The target was a PemK-like protein from Rhodobacterales, possibly a single domain of the full protein. Its binding site combined a patch of strands bearing hydrophobic, aromatic and small polar side chains with a neighbouring helix and charged loops.

Target sequence: MTDSDTPKIGQVWRYPYLWSHEADAGRIEGAKQRPTAVSLLTTNKEGEDVVMLVPLTTLDPAGNPFAVKVPETELRRAGLDPAVQAWVIANEYNFEAYKRTYYLEPGAHQGQFSSMFIKLVQGKMVEAIKSRKAKGVSRN

The starting design was a 75-residue helical minibinder: MKTFEENAKEAVEFIKRLKKKGISDAAILAQVEHEYEPDMSDEDIDDLMQLAQEQLASGGDLDDVLAAFMRRRSQ

Here is the predicted structure of the unmutated complex.
């Protein structure tokens, strides 16, 4: 994978995201491609580069303290329709060793959030992880 | 089958490696949870995260630090 193909923090990709409730029900494939943001990068015990991805939704997440409304300017940066309200859900994520999966295809990279906005998303994700309220789903 | 002590040592080594690579503490915590749950409690993982940070800062002997941790845990 070249540097131009490497997922970078803040990038928004069309990704076959799998929600935790779908995974709990035994599903191994996401129902559809959806806008999904690269939030954190890490490494597993095998030394492989791992991406942690958070989903966007247009469904009002009322009552979820980890939802982050995406401002109109950030929707445009992400390659999304600025007329449609959306939220990042920071207490759910998918993770994968991206060099051995097919889900992050070059044609699926549609935009990138500003560093300020992705840091806000990361802050909510950090809060969810540290309080043990985040749910991670492996795509490997 | 690894013992808890063997897993704890492996986990501290892993955390230290990730910290040296500049990976954020939240990403490290999430990754350690994925690698070591359910064999380690949330409290044990938090303790090992702190222990790795302290050991990196002090340069102390990892085996001595782990032995002290295991003694405290058993109380």
């Amino acid at each position: 994978m070249t540097d131009s193909d490497t997922p970078k923090i803040g990038q928004v990709w069309r990704y076959p995201y799998l929600w935790s409730h779908e995974a709990d029900a035994g599903r191994i494939e996401g129902a559809k491609q959806r806008p999904t943001a690269v939030s954190l990068l890490t490494t597993n015990k095998e030394g492989e580069d791992v991406v942690m991805l958070v989903p966007l939704t247009t469904l009002d997440p009322a009552g979820n303290p980890f939802a982050v409304k995406v401002p109109e300017t950030e929707l445009r940066r992400a390659g999304l329709d600025p007329a449609v309200q959306a939220w990042v859900i920071a207490n759910e994520y998918n993770f994968e060793a991206y060099k051995r999966t097919y889900y992050l295809e070059p044609g699926a990279h549609q935009g990138q959030f500003s560093s300020m906005f992705i840091k806000l998303v990361q802050g909510k994700m950090v809060e969810a992880i540290k309080s043990r309220k985040a749910k991670g789903v492996s795509r490997n | 089958m690894k013992t808890f002590e063997e897993n704890a040592k492996e986990a501290v080594e892993f955390i230290k490696r990730l910290k040296k690579k500049g990976i954020s503490d939240a990403a490290i915590l999430a990754q350690v949870e994925h690698e070591y749950e359910p064999d380690m409690s949330d409290e044990d993982i938090d303790d090992l995260m702190q222990l790795a940070q302290e050991q990196l800062a002090s340069g102390g002997d990892l085996d001595d630090v782990l032995a002290a941790f295991m003694r405290r845990r058993s109380q």

All structures and binding effects described here came from computation and are not experimental results. Each mutant was built on, and compared with, the current lead, initially the starting design.

## Mutant 1

The first mutations were F14→Y and D46→N. In binder helix 1, F14 had rested on target N44 and K45; in helix 3, D46 had formed a salt bridge with target R132. The pair was predicted to be strongly deleterious. Y14 added a hydrogen bond to the target's T43 backbone, but N46 had no stable partner, and binder L18 and Q31 left T43. Those losses probably outweighed the new bond.

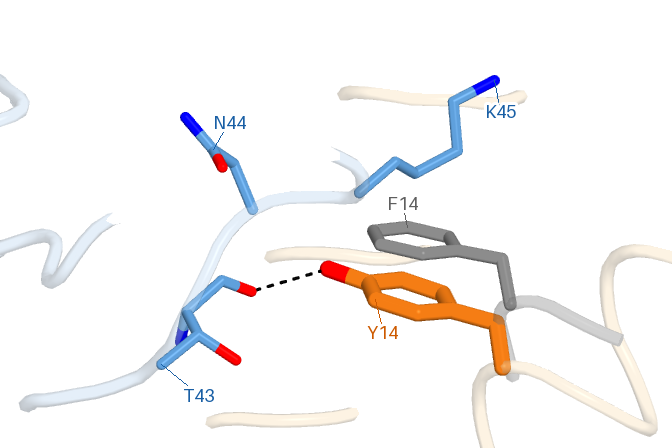
Binder F14→Y beside target T43, N44 and K45, with the old side chain gray, the new one orange and the target's residues blue. The close-ups each come from a single predicted structure, whose polar contacts are dashed; the description keeps to bonds found in a majority of the models.

## Mutant 2

Next came L18→Y and A30→F. L18 had leaned on target T43, and A30, in helix 2, on target M52 and I129. Predicted binding was much weaker. No reliable bound arrangement emerged, so crowding by one or both rings remained only a guess.

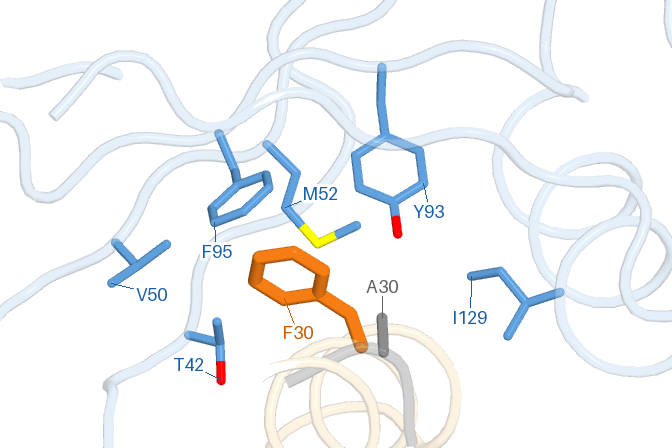
Binder A30→F among target T42, V50, M52, Y93, F95 and I129.

## Mutant 3

L18→Q changed the leucine against target T43, while E33→W replaced a helix 2 glutamate paired with target R132. This was predicted to be very damaging. The complex could not be modelled confidently, leaving the effects of a polar residue at 18 and a bulky one at 33 unresolved.

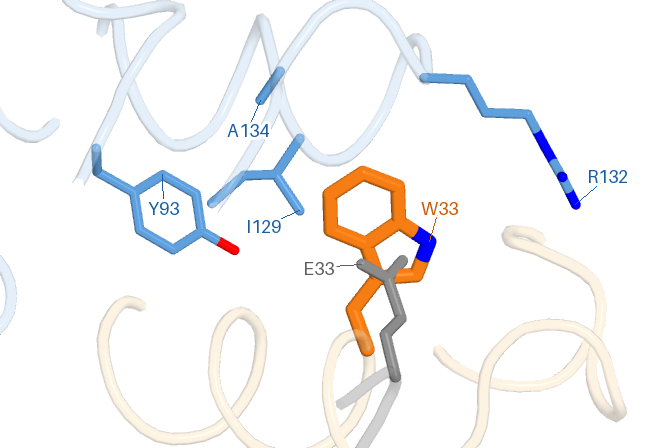
Binder E33→W near target Y93, I129, R132 and A134.

## Mutant 4

E33→L and H34→S altered neighbours in helix 2, where E33 had paired with target R132 and H34 had touched target F95. Together they were predicted to be highly beneficial, and this mutant became the current lead.

L33 settled against target I129, while S34 kept the F95 contact and hydrogen-bonded to target Y93. Binder Q31 also reached target M52. Hydrophobic packing beside a small hydroxyl group apparently suited this patch better than the old charge pair and ring, though neither mutation could be credited alone.

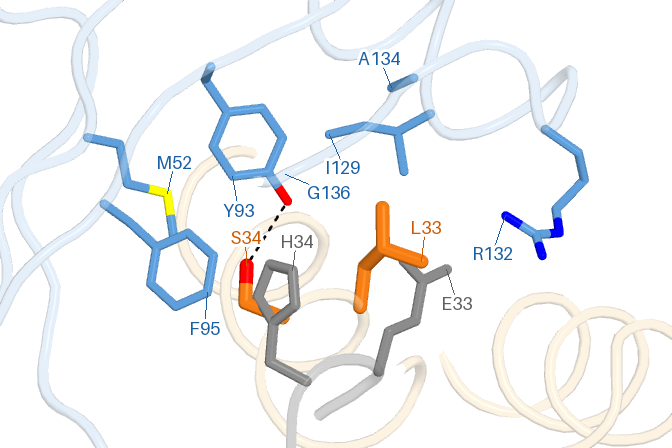
Binder H34→S and E33→L with target M52, Y93, F95, I129, R132, A134 and G136.

## Mutant 5

F14→Y, at the contact with target N44 and K45, was now joined by S34→H, at the contact with target Y93 and F95. The combination was predicted to be very harmful. H34 touched F95 but lacked the Y93 hydrogen bond. Y14 again bonded to the target's T43 backbone, and again binder L18 and Q31 lost T43, suggesting that the added hydroxyl disturbed nearby packing.

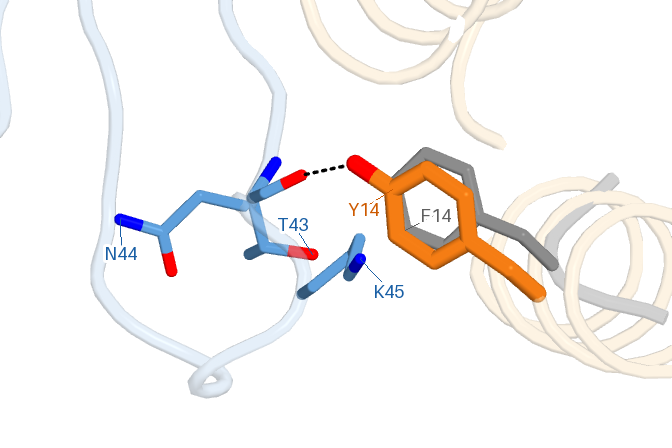
Binder F14→Y alongside target T43, N44 and K45.

## Mutant 6

L18→A shortened the side chain on target T43, and A30→S added a hydroxyl where the binder met target M52. Predicted binding became far weaker. With no dependable model of the complex, lost hydrophobic contact was a plausible but unconfirmed cause.

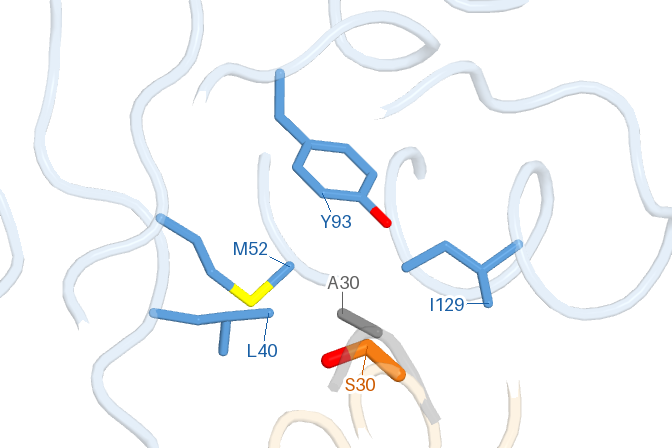
Binder A30→S near target L40, M52, Y93 and I129.

## Mutant 7

Q31→N and D46→E each changed a side chain's length by one carbon. Q31, in helix 2, had spanned target T42, T43, N44 and M52, while D46 had paired with target R132. These mutations were predicted to be severely deleterious. Although both preserved the functional group, the binder could not be placed confidently, and no contacts were available to explain why.

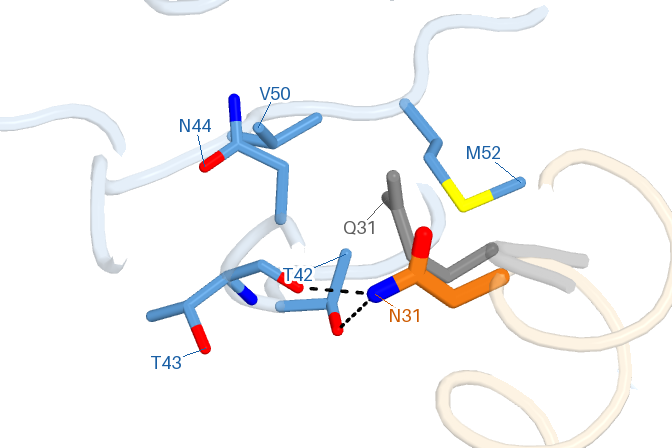
Binder Q31→N with target T42, T43, N44, V50 and M52.

## Mutant 8

Q31→S shortened the glutamine lying across target T42, T43, N44 and M52, and L33→H replaced the leucine on target I129. The pair was predicted to be advantageous and was carried forward as the current lead.

S31 hydrogen-bonded to target T42. H33 kept I129, added packing against target Y93 and A134, and took over the Y93 hydrogen bond from binder S34, which now rested against that residue. Histidine's flat, polar ring may have helped by packing and bonding at once, but its share could not be separated from the serine's.

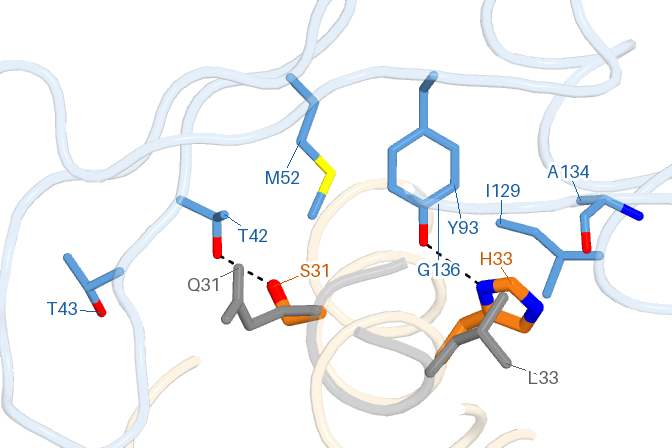
Binder L33→H and Q31→S among target T42, T43, M52, Y93, I129, A134 and G136.

## Mutant 9

A26→S changed a helix 2 residue that only grazed target L40 and V126, and D46→S replaced an aspartate paired with target R132. Predicted binding was weaker. S26 remained marginal, and S46 merely brushed target K130. Binder L29 gained contacts on the target's helix, but L18 and K21 left target T43. Losing the salt bridge was a likely contributor.

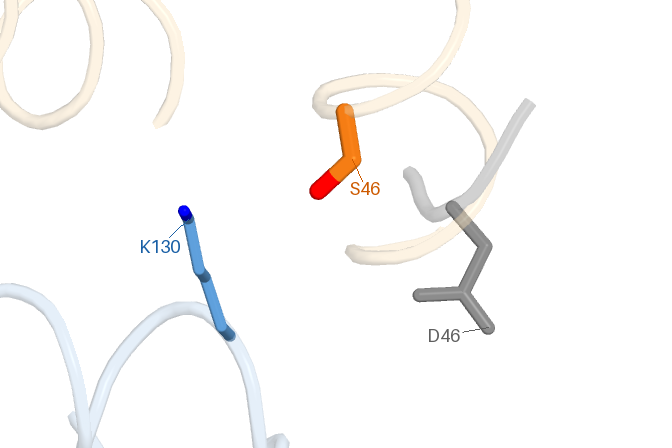
Binder D46→S near target K130, with the old binder laid onto the new pose.

## Mutant 10

In helix 1, E10→A and L18→I changed a salt-bridge partner of target K45 and the leucine on target T43. This mutant was predicted to be harmful. I18 still touched T43, but A10 had no lasting contact, and binder E35 lost its hydrogen bond to the K45 backbone. A looser hold on that lysine may have outweighed the packing gained nearby.

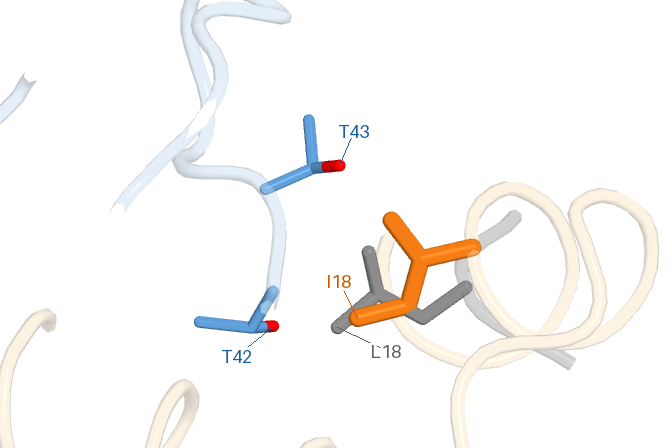
Binder L18→I beside target T42 and T43.

## Mutant 11

I23→V trimmed a binder loop residue resting on target T42, while D42→S replaced a helix 3 aspartate paired with target R132. The mutations were predicted to be deleterious. Both new residues still touched those partners, but serine could not form the salt bridge. Binder E10's salt bridge, L18's packing and H33's hydrogen bond also vanished, suggesting a wider shift of the interface.

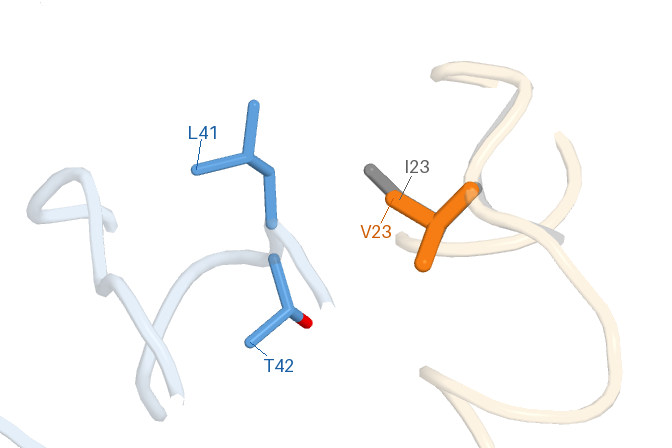
Binder I23→V next to target L41 and T42.

## Mutant 12

H33→V and S34→W returned to helix 2. H33 had engaged target Y93, I129 and A134, and S34 had sat against target Y93 and F95. The change was predicted to be highly damaging. W34 kept both partners and added target V50, but V33 hardly reached I129 and made no hydrogen bond. Valine was probably too short to provide the packing that leucine or histidine had.

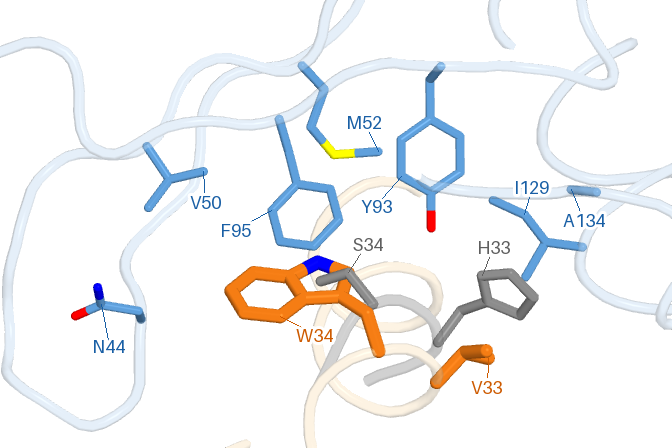
Binder S34→W and H33→V with target N44, V50, M52, Y93, F95, I129 and A134.

## Mutant 13

K21→I replaced a helix 1 lysine on target T43, and L29→F enlarged a helix 2 residue that skimmed target V126 and K130. Predicted binding was substantially weaker. F29 lay against target I129 and K130, but I21 found no steady partner, binder L18 lost T43, and H33 lost target Y93. New contact with the target's helix seemed a poor trade for contact with its strands.

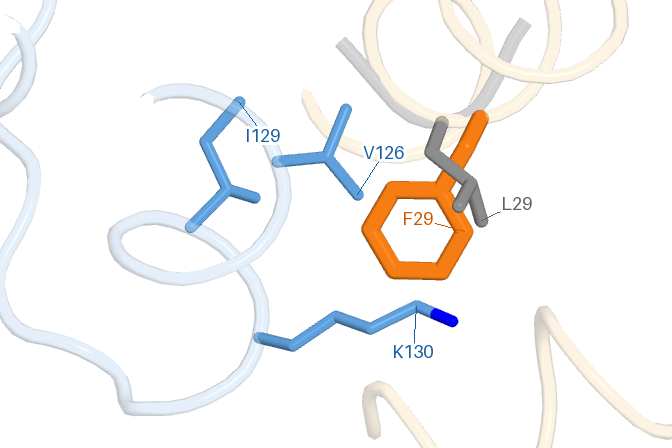
Binder L29→F near target V126, I129 and K130.

## Mutant 14

F14→W and A26→M enlarged two residues, the first resting on target N44 and K45, the second only just reaching target L40 and V126. The pair was predicted to be strongly harmful. W14 kept its partners, M26 met target Q122 and V126, and new salt bridges formed with target K45 and K130. However, binder H33 lost target Y93 and A134, perhaps because the added bulk displaced helix 2.

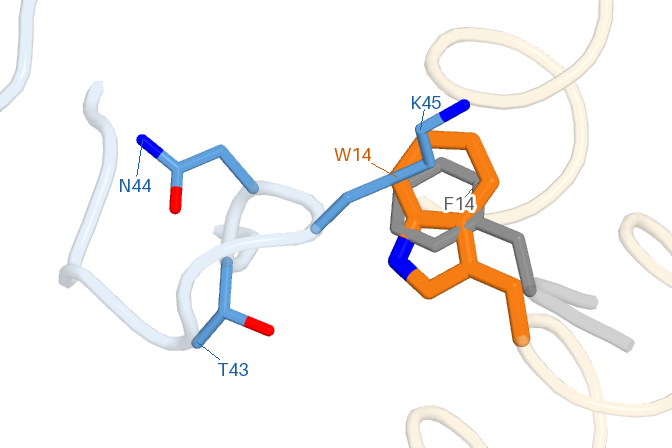
Binder F14→W against target T43, N44 and K45.

## Mutant 15

S31→T added a methyl group to the serine bonded to target T42, and Q53→E made a helix 3 residue on target K130 acidic. This was predicted to be markedly deleterious. T31 kept the hydrogen bond and added packing, but E53 made no stable contact despite its complementary charge. Binder D46 also lost target R132, and K21 lost target T43, which may account for the decline.

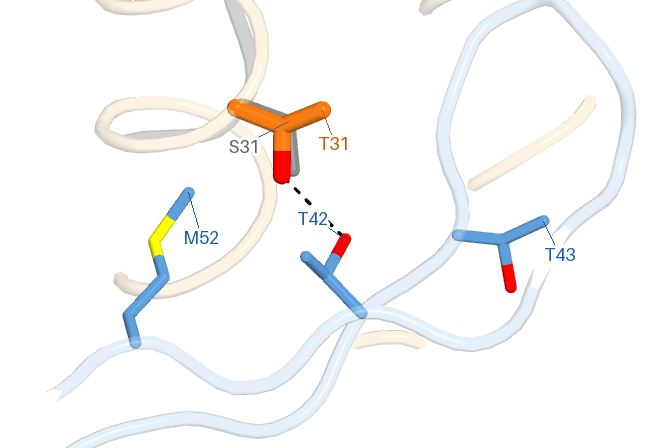
Binder S31→T with target T42, T43 and M52.

## Mutant 16

K21→M removed the charge from the residue on target T43, while Q53→K added one beside target K130. Predicted binding was considerably weaker. M21 scarcely touched T43, binder L18 lost it, and K53 had no settled partner. Repulsion from K130 was possible, but glutamate had also lost this contact, so charge alone was an unlikely explanation.

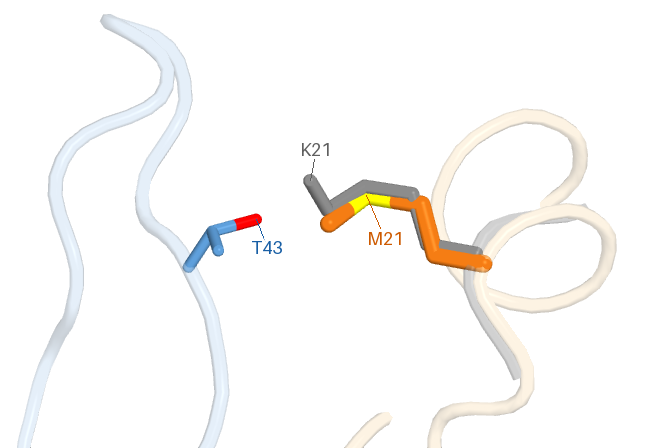
Binder K21→M beside target T43.

## Mutant 17

I23→F and A30→Y placed rings where the binder had touched target T42 and M52, respectively. They were predicted to be damaging. F23 spread over target L41, T42 and T43. Y30 contacted target L40, Y93, M125, I129 and A134 and hydrogen-bonded to the M125 backbone. Yet binder L18 and K21 lost T43, and A27 lost L40, so the rings may have gained their contacts by pushing neighbours away.

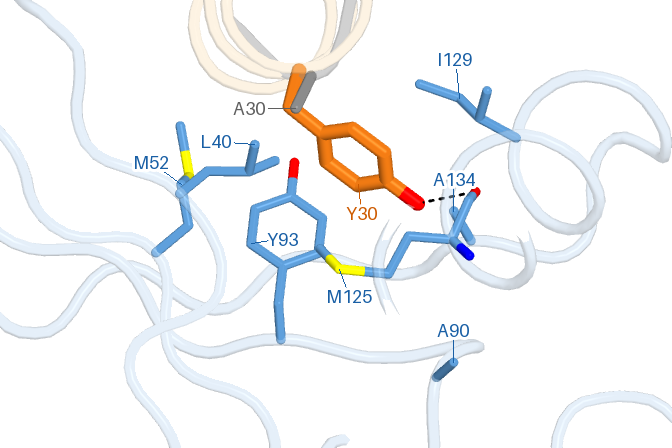
Binder A30→Y among target L40, M52, A90, Y93, M125, I129 and A134.

## The final design

The best design was mutant 8, which differed from the start by Q31→S, E33→H and H34→S. Its predicted binding was much stronger than the starting design's, and its interface was modelled with confidence.

Final sequence: MKTFEENAKEAVEFIKRLKKKGISDAAILASVHSEYEPDMSDEDIDDLMQLAQEQLASGGDLDDVLAAFMRRRSQ

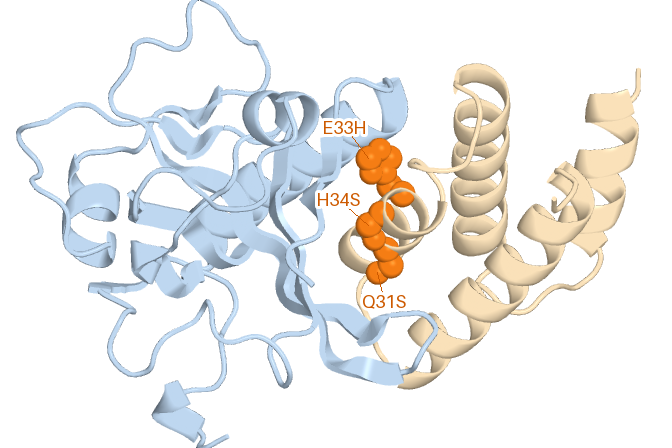
The final complex, with the target pale blue, the binder pale orange and the side chains that differ from the start as orange spheres.

## What the target wanted

Because mutations came in pairs, these preferences were inferences. In binder helix 2, the predictions favored a small hydroxyl side chain at 31 to bond with target T42, a histidine at 33 to engage target Y93, I129 and A134, and a serine at 34 against target Y93 and F95. Alanines at 27 and 30 sat on target L40 and M52.

Along the target's stretch from T42 to K45, the predictions favored keeping binder F14, L18, K21 and I23 for packing. They also favored acidic residues at the edges: binder E10 and E35 at target K45, and binder D42 and D46 at target R132, with neutral Q53 against target K130.

The predictions argued against removing those salt bridges, replacing L18, or adding bulk at binder positions 14, 26, 29, 30 and 34. Extra contacts were not enough when the modelled binder gave up its hold on target T43 or Y93.